# Side-chain swaps in a minibinder against a SiaC family protein

The target is a SiaC family regulatory phosphoprotein domain-containing protein from Sporomusaceae, possibly represented here by a single domain. The site is mostly helical and mixes nonpolar side chains with polar and charged ones. The binder is a 72-residue, three-helix minibinder.

Target sequence: MELLYRASTKSSPEVNFNPDTGILKISGQSYPENASAFYQDLFGWLKDYLPAACGKIVVELSLSYMNTSSTKCLMDMIYMLEDAFNTGADICINWHYTAKNRSMRECGEEFREELSVQFNIIPEEPSN

Starting binder sequence: MSERERVRREIRLFRLRLFRAIGQYGEDHPLSGEIKRLNEELKRLKESPVLDEAVAQEIIARGDEVRAKMAQ

Predicted starting complex, target first:
């Protein structure tokens, strides 16, 4: 299974899905012109990875902005993770938000609603 | 997917749009209070044992009107 890496652009997040560590990261802003096409690569990778993963999977989501189409794609991805969890995968989702971005915290809380997979909502500070 | 679950998913997607509108225009925008009230109404409807799609669509339509006014 190869690493999935996408460098951030002005309209799309950085993606770093590392199958060796089990750490799957999406960070930045998401308003690509075609969100379905952008996220389809991530869905394809996850479809192959999730059934084959043997260790703990940690999904790190650090999005400062999402347009409507990205929000739908992200919700679909989260349901894919939920389904994998329900079939036995060891998954934890970490939703990171900055303190001033209250709307993103509320989005994370809405995504978490009714999920069985562990979904942590984590405030981020400029420094530790 | 059941009809109830389809309607609940539609409500969830729209609630996410309402939270994003608050973030885009600011909590101190004159209409953000109305967005928050509609969002709470949708939450209660989603959690209700009797889920009427027509009621959900009325609230969604009102939310779209308020969002359009925020964009002016």
């Amino acid at each position: 299974m190869e690493l999935l890496y996408r460098a951030s652009t002005k309209s799309s997040p950085e993606v770093n899905f590392n199958p060796d560590t089990g750490i799957l990261k999406i960070s930045g802003q998401s308003y690509p012109e075609n969100a379905s096409a952008f996220y389809q690569d991530l869905f394809g990778w996850l479809k192959d990875y999730l059934p084959a993963a043997c260790g703990k999977i940690v999904v790190e989501l650090s999005l400062s902005y999402m347009n409507t189409s990205s929000t739908k794609c992200l919700m679909d991805m989260i349901y894919m993770l939920e389904d994998a969890f329900n079939t036995g995968a060891d998954i934890c989702i970490n939703w990171h938000y900055t303190a001033k971005n209250r709307s993103m915290r509320e989005c994370g809380e809405e995504f978490r609603e009714e999920l069985s997979v562990q979904f942590n909502i984590i405030p981020e500070e400029p420094s530790n | 997917m059941s009809e109830r679950e389809r309607v609940r998913r539609e409500i969830r997607l729209f609630r996410l749009r309402l939270f994003r509108a608050i973030g885009q225009y600011g909590e101190d925008h004159p209409l953000s209070g109305e967005i928050k009230r509609l969002n709470e109404e949708l939450k209660r409807l989603k959690e209700s044992p009797v889920l009427d799609e027509a009621v959900a669509q009325e609230i969604i339509a009102r939310g779209d009107e308020v969002r359009a006014k925020m964009a002016q």

All structures and binding outcomes here are computed predictions, with no affinity measurement behind them. Each candidate is made from, and compared with, the best design so far, called the incumbent. Swaps always refer to binder residues.

## Arg9→Lys and Leu13→Ala

The model indicates that Arg9→Lys with Leu13→Ala, both in helix 1, weakens the interface. The first swap keeps a positive charge, while the second removes most of a nonpolar side chain. Neither this candidate nor the starting design can be placed reliably on the target, so contacts offer no explanation. The start remains the incumbent.

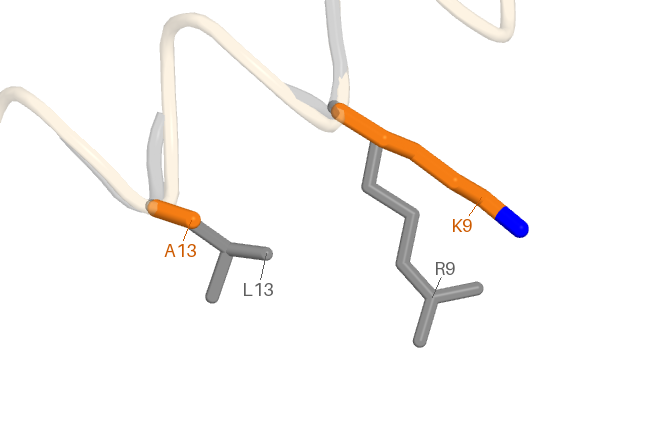
Arg9→Lys and Leu13→Ala, with the old binder overlaid on the new pose, old side chains gray and new ones orange; target residues, blue elsewhere, are too distant to draw. Only one of the repeated predictions is pictured each time, with dashes for its possible hydrogen bonds; the text goes by what most predictions agree on, which may be fewer bonds.

## Arg8→Glu and Lys46→Tyr

With Arg8→Glu in helix 1 and Lys46→Tyr in helix 2, the binder is predicted to hold the target less firmly. Both swaps remove positive charge, but the binding geometry remains uncertain and their effects cannot be separated. Neither is kept.

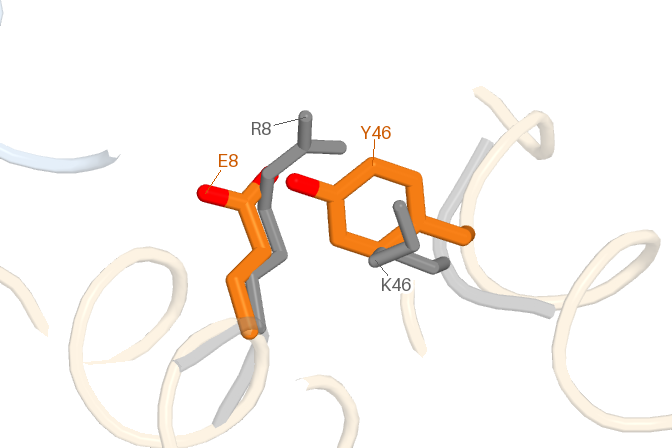
Arg8→Glu and Lys46→Tyr, with the old binder overlaid on the new pose and no target residue near enough to draw.

## Arg15→His and Leu16→Phe

Introduced into the incumbent, Arg15→His and Leu16→Phe produce a predicted loss in binding. Rings replace nonaromatic side chains at adjacent helix 1 positions, but without a dependable placement the loss cannot be traced to a contact. Both are dropped.

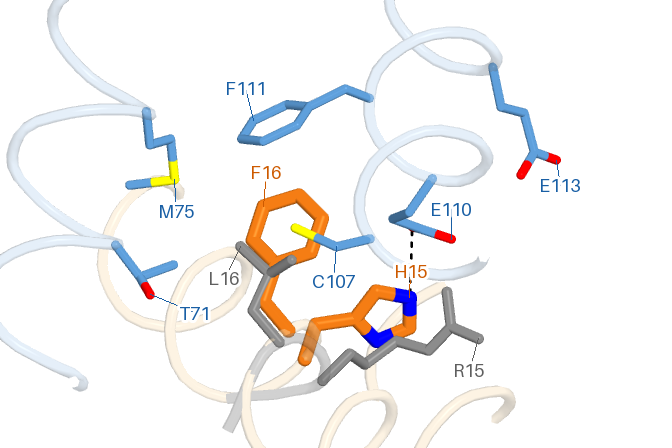
Arg15→His and Leu16→Phe with target Thr71, Met75, Cys107, Glu110, Phe111 and Glu113.

## Arg12→Glu

In the model, Arg12→Glu weakens the interface. This helix 1 charge reversal could be unfavorable near acidic target residues, though that is conjecture while the binder's position is unresolved. The incumbent is unchanged.

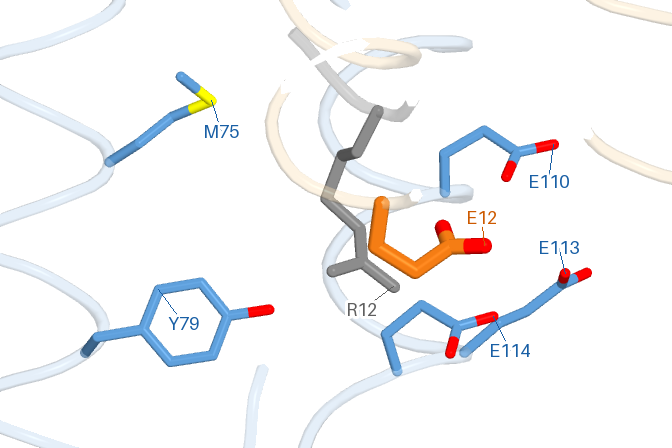
Arg12→Glu with target Met75, Tyr79, Glu110, Glu113 and Glu114.

## Ala54→Glu

With Ala54→Glu, the binder is expected to hold the target about as firmly as before. The swap adds a negative charge to helix 3, and the arrangement of the complex stays uncertain. It is not carried forward.

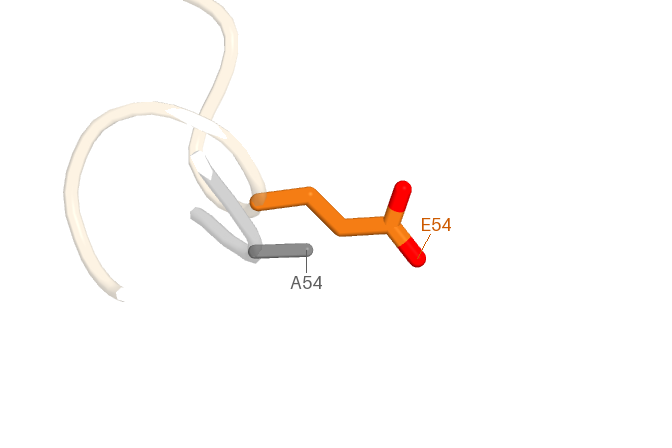
Ala54→Glu, with no target residue close enough to show.

## Arg20→Leu

Introduced into the incumbent, Arg20→Leu produces a large predicted gain in binding. Where the arginine version has no reliable placement, the binder now takes a defined position, with Leu20 of helix 1 nestled against target Met66, Thr71 and Cys107. This largely nonpolar patch probably suits leucine because it can be covered without the cost of stripping water from a charged group. The candidate becomes the incumbent.

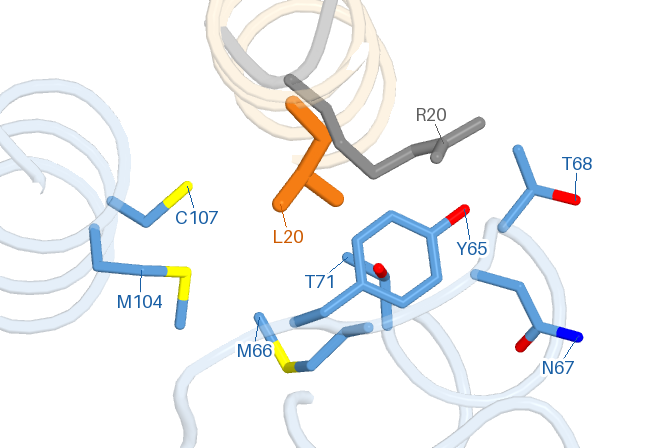
Arg20→Leu with target residues including Met66, Thr71, Met104 and Cys107.

## Arg67→Gln

The model suggests that Arg67→Gln leaves the interface essentially intact. Arg67, in helix 3, only grazes target Thr68, and glutamine makes no persistent contact, so there appears to be little to lose. Arg67 stays.

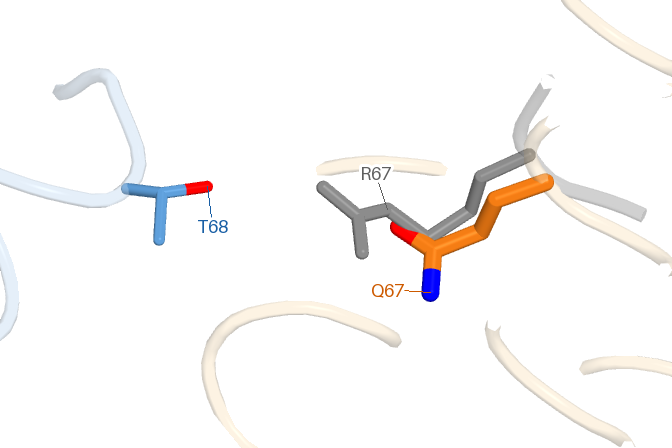
Arg67→Gln with target Thr68.

## Phe19→Arg

With Phe19→Arg, the binder is predicted to grip the target less firmly. Phe19, in helix 1, lies against target Glu106 and makes a backbone hydrogen bond to target Ser103. Arginine keeps these contacts, reaches target Cys107 and forms salt bridges with target Glu106 and Glu110, while binder Arg12 loses its own bridge to Glu110. The new charge pairs may not repay that loss and the removal of the aromatic ring. Phe19 is retained.

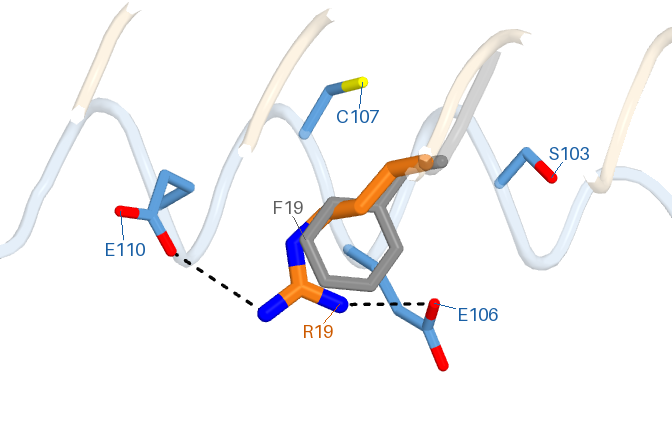
Phe19→Arg with target Ser103, Glu106, Cys107 and Glu110.

## Arg12→Phe and Leu16→Ala

Introduced together, Arg12→Phe and Leu16→Ala produce a large loss in computed binding. Phe12 packs broadly, including against target Met75 and Phe111, but gives up arginine's hydrogen bond to target Tyr79 and salt bridges with target Glu110 and Glu114. Leu16 fits against target Thr71, Cys107, Glu110 and Phe111, whereas alanine only brushes Thr71 and Cys107. A gap at position 16 is a plausible cause, though neither swap is isolated. Both are discarded.

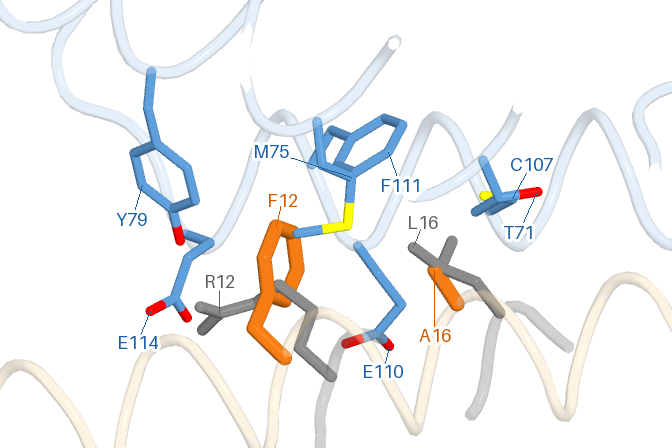
Arg12→Phe and Leu16→Ala with target residues including Thr71, Met75, Tyr79, Cys107 and Phe111.

## Leu16→Tyr

According to the model, Leu16→Tyr greatly weakens the interface. Leucine rests among target Thr71, Cys107, Glu110 and Phe111, but with tyrosine the binder can no longer be positioned with confidence. The space probably cannot accommodate a larger, rigid ring with a polar tip. Leu16 stays.

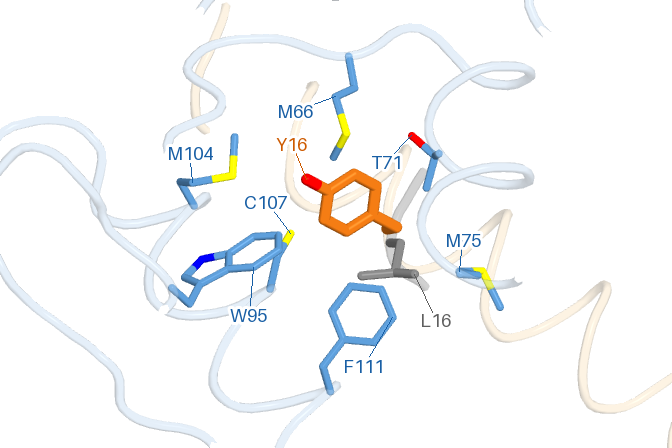
Leu16→Tyr with target residues including Met66, Thr71, Met75, Cys107 and Phe111.

## Arg9→Tyr

With Arg9→Tyr, the modelled binder holds the target about as firmly. Tyrosine preserves arginine's contact with target Tyr79, adds packing against target Met75 and hydrogen-bonds to target Asp76. Binder Arg12 also rearranges, gaining some contacts but losing others, including its salt bridge with target Glu114, so the changes may cancel. The swap is not adopted.

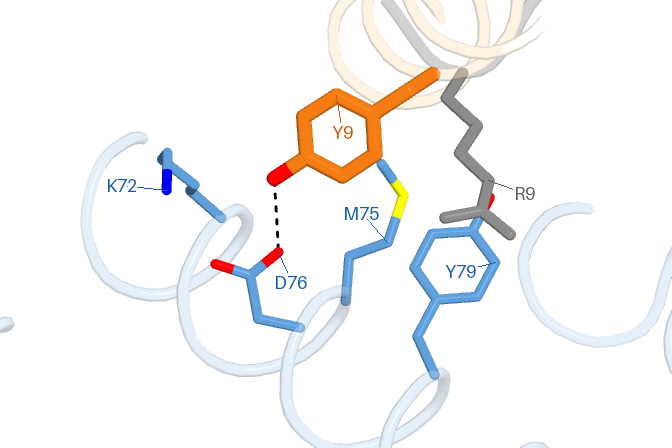
Arg9→Tyr with target Lys72, Met75, Asp76 and Tyr79.

## Leu13→Asn and Gly23→Ile

Introduced into helix 1, Leu13→Asn and Gly23→Ile produce a large predicted loss in binding. Leu13 sits against target Thr71, Lys72 and Met75, while the polar asparagine finds no lasting partner. Ile23 gains packing with target Tyr65, Ser103 and Met104, but the backbone hydrogen bonds from binder positions 19 and 23 to Ser103 disappear. Lost nonpolar contact, crowding where glycine allowed a close approach, or both could be responsible. Neither swap is kept.

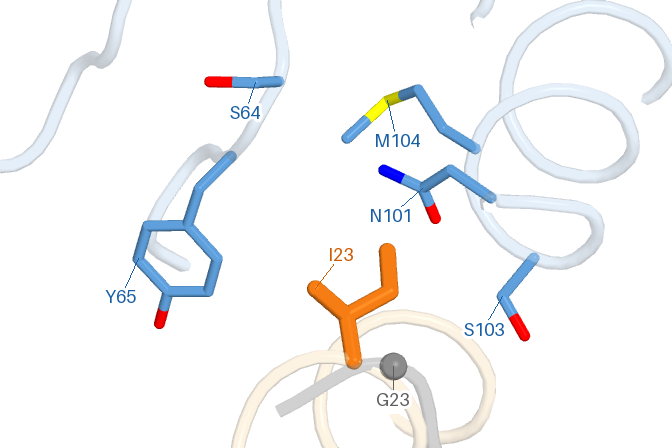
Gly23→Ile with target Ser64, Tyr65, Asn101, Ser103 and Met104.

## Arg17→Val and Val55→Lys

The model indicates that Arg17→Val with Val55→Lys strengthens the interface. In helix 1, valine keeps arginine's packing against target Thr68 but loses the hydrogen bond to that residue's backbone. Position 55, in helix 3, makes no sustained target contact in either form. A compact, uncharged neighbor may suit Thr68 better, although the contacts show no clear gain and neither swap can be credited alone. Both enter the incumbent.

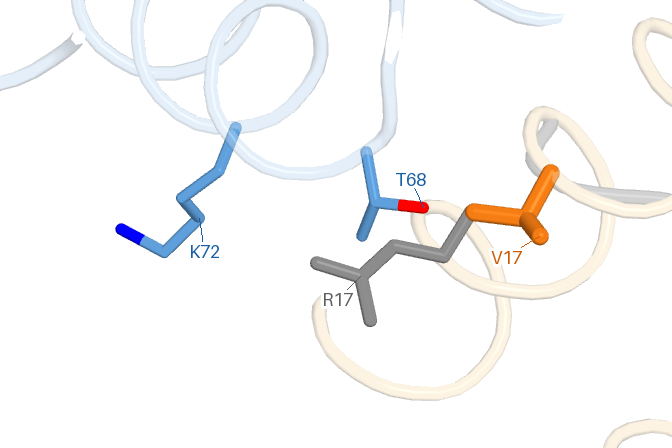
Arg17→Val with target Thr68 and Lys72.

## Arg12→Val

With Arg12→Val, the binder is predicted to hold the target more firmly. Arginine's hydrogen bond to target Tyr79 and salt bridges with target Glu110 and Glu114 are lost, and valine rests against target Met75 and Glu114. Elsewhere, binder Arg9, Phe19 and Lys46 gain packing with target Met75, Cys107 and Glu114, respectively. A small nonpolar residue may let the surfaces settle closer, an advantage that glutamate and phenylalanine would not share. Val12 is carried forward.

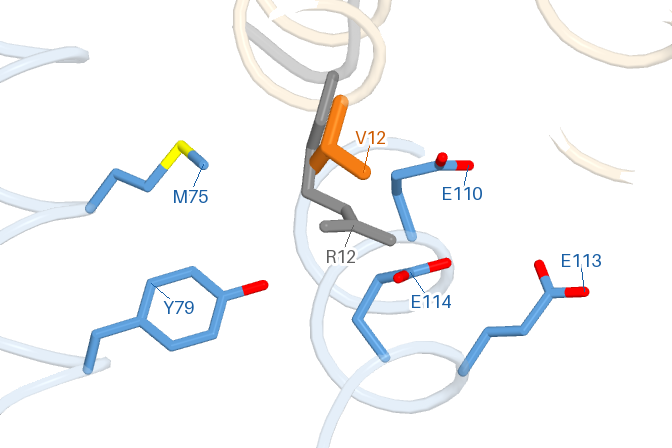
Arg12→Val with target Met75, Tyr79, Glu110, Glu113 and Glu114.

## Arg9→Val and Glu47→Asp

Introduced into the incumbent, Arg9→Val and Glu47→Asp produce essentially no net change in predicted binding. Valine touches target Met75 and Tyr79 as arginine does, and aspartate in helix 2 still puts a negative charge near target Glu113. Binder Lys43 gains a salt bridge with that glutamate, without evident benefit overall. The incumbent stands.

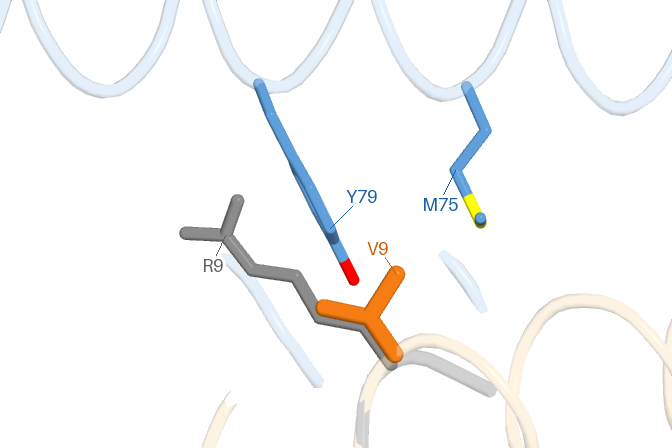
Arg9→Val with target Met75 and Tyr79.

## Arg15→Gln and Glu47→Tyr

In the model, Arg15→Gln with Glu47→Tyr weakens the interface. Glutamine still lies against target Glu110 but cannot form arginine's salt bridge with it. Tyr47 replaces a like-charge approach to target Glu113 with a hydrogen bond, while binder Lys46 loses its bridge to the same residue. The lost charge pairs may outweigh the new bond, though the swaps are not tested separately. Both are dropped.

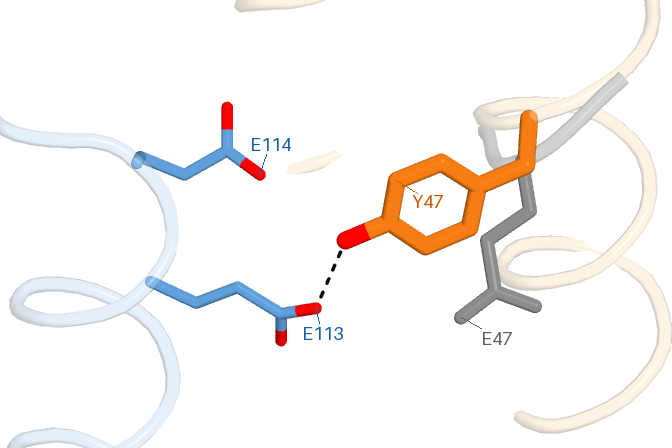
Glu47→Tyr with target Glu113 and Glu114.

## Glu27→Lys

With Glu27→Lys, the binder is expected to hold the target about as firmly. Glu27, in a loop, forms a salt bridge with target Arg102, whereas lysine has no stable target partner. The bridge apparently contributes little, perhaps because water competes for both charges. Glu27 remains.

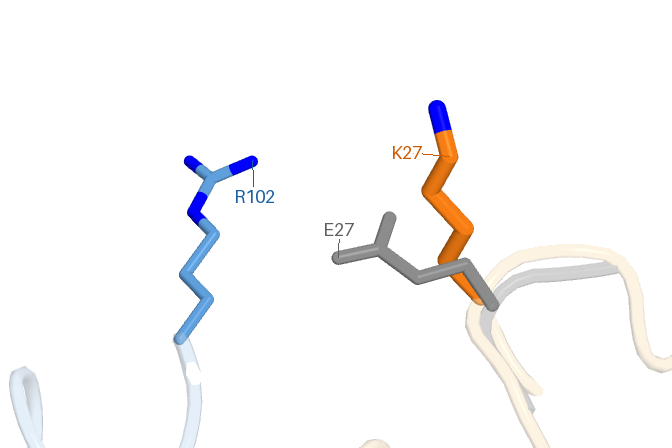
Glu27→Lys with target Arg102.

## Glu47→Arg

Introduced into the incumbent, Glu47→Arg produces no appreciable change in computed binding. A like-charge approach to target Glu113 becomes a salt bridge, which looks favorable, so the contacts alone do not explain the result. The swap is not retained.

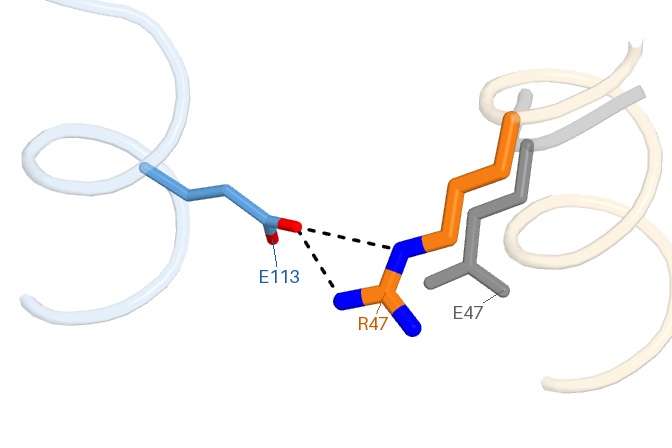
Glu47→Arg with target Glu113.

## The design with Arg12→Val, Arg17→Val, Arg20→Leu and Val55→Lys

The best design in the series carries these four swaps. It is predicted to bind far better than the start, and its interface is modelled with confidence.

Final binder sequence: MSERERVRREIVLFRLVLFLAIGQYGEDHPLSGEIKRLNEELKRLKESPVLDEAKAQEIIARGDEVRAKMAQ

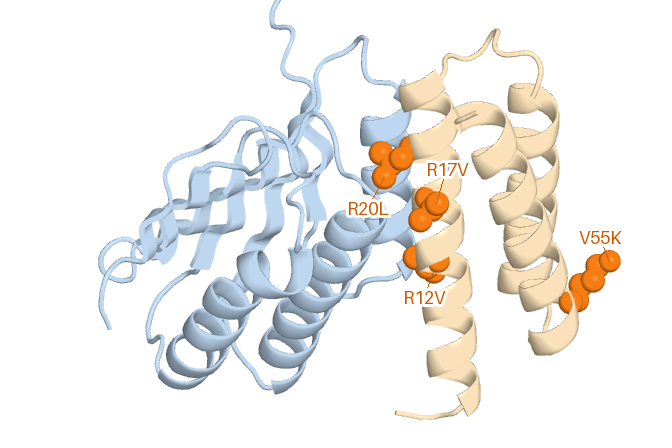
The whole final complex, with the target pale blue, the binder pale orange and side chains that differ from the start as orange spheres.

## What the target wants from a binder

The predictions favor an aliphatic face on binder helix 1. Leu20 covers target Met66, Thr71 and Cys107, Leu16 extends the packing to target Phe111, and Leu13 reaches target Lys72 and Met75. Compact valine is preferred at position 12, and possibly at 17, where the evidence comes from a paired swap. Phe19 and Gly23 supply backbone hydrogen bonds to target Ser103.

Around this core, the favored design sets positive side chains against the target's acidic edge: binder Arg8, Arg15 and Lys46 pair with the cluster of target Glu110, Glu113 and Glu114. Candidates that remove them fare worse, although each carries a second swap. Binder positions 27, 47 and 67 tolerate a change of charge, and position 9 accepts tyrosine or valine, so an extra salt bridge or hydrogen bond does not by itself improve predicted binding.

The predictions disfavor arginine at binder positions 19 and 20, glutamate at 12 and tyrosine at 16. Paired swaps also caution against alanine or phenylalanine at 16, a small or polar residue at 13, and bulk at 23. Overall, they favor closely fitting nonpolar side chains at the center of the interface, with charge kept to the rim.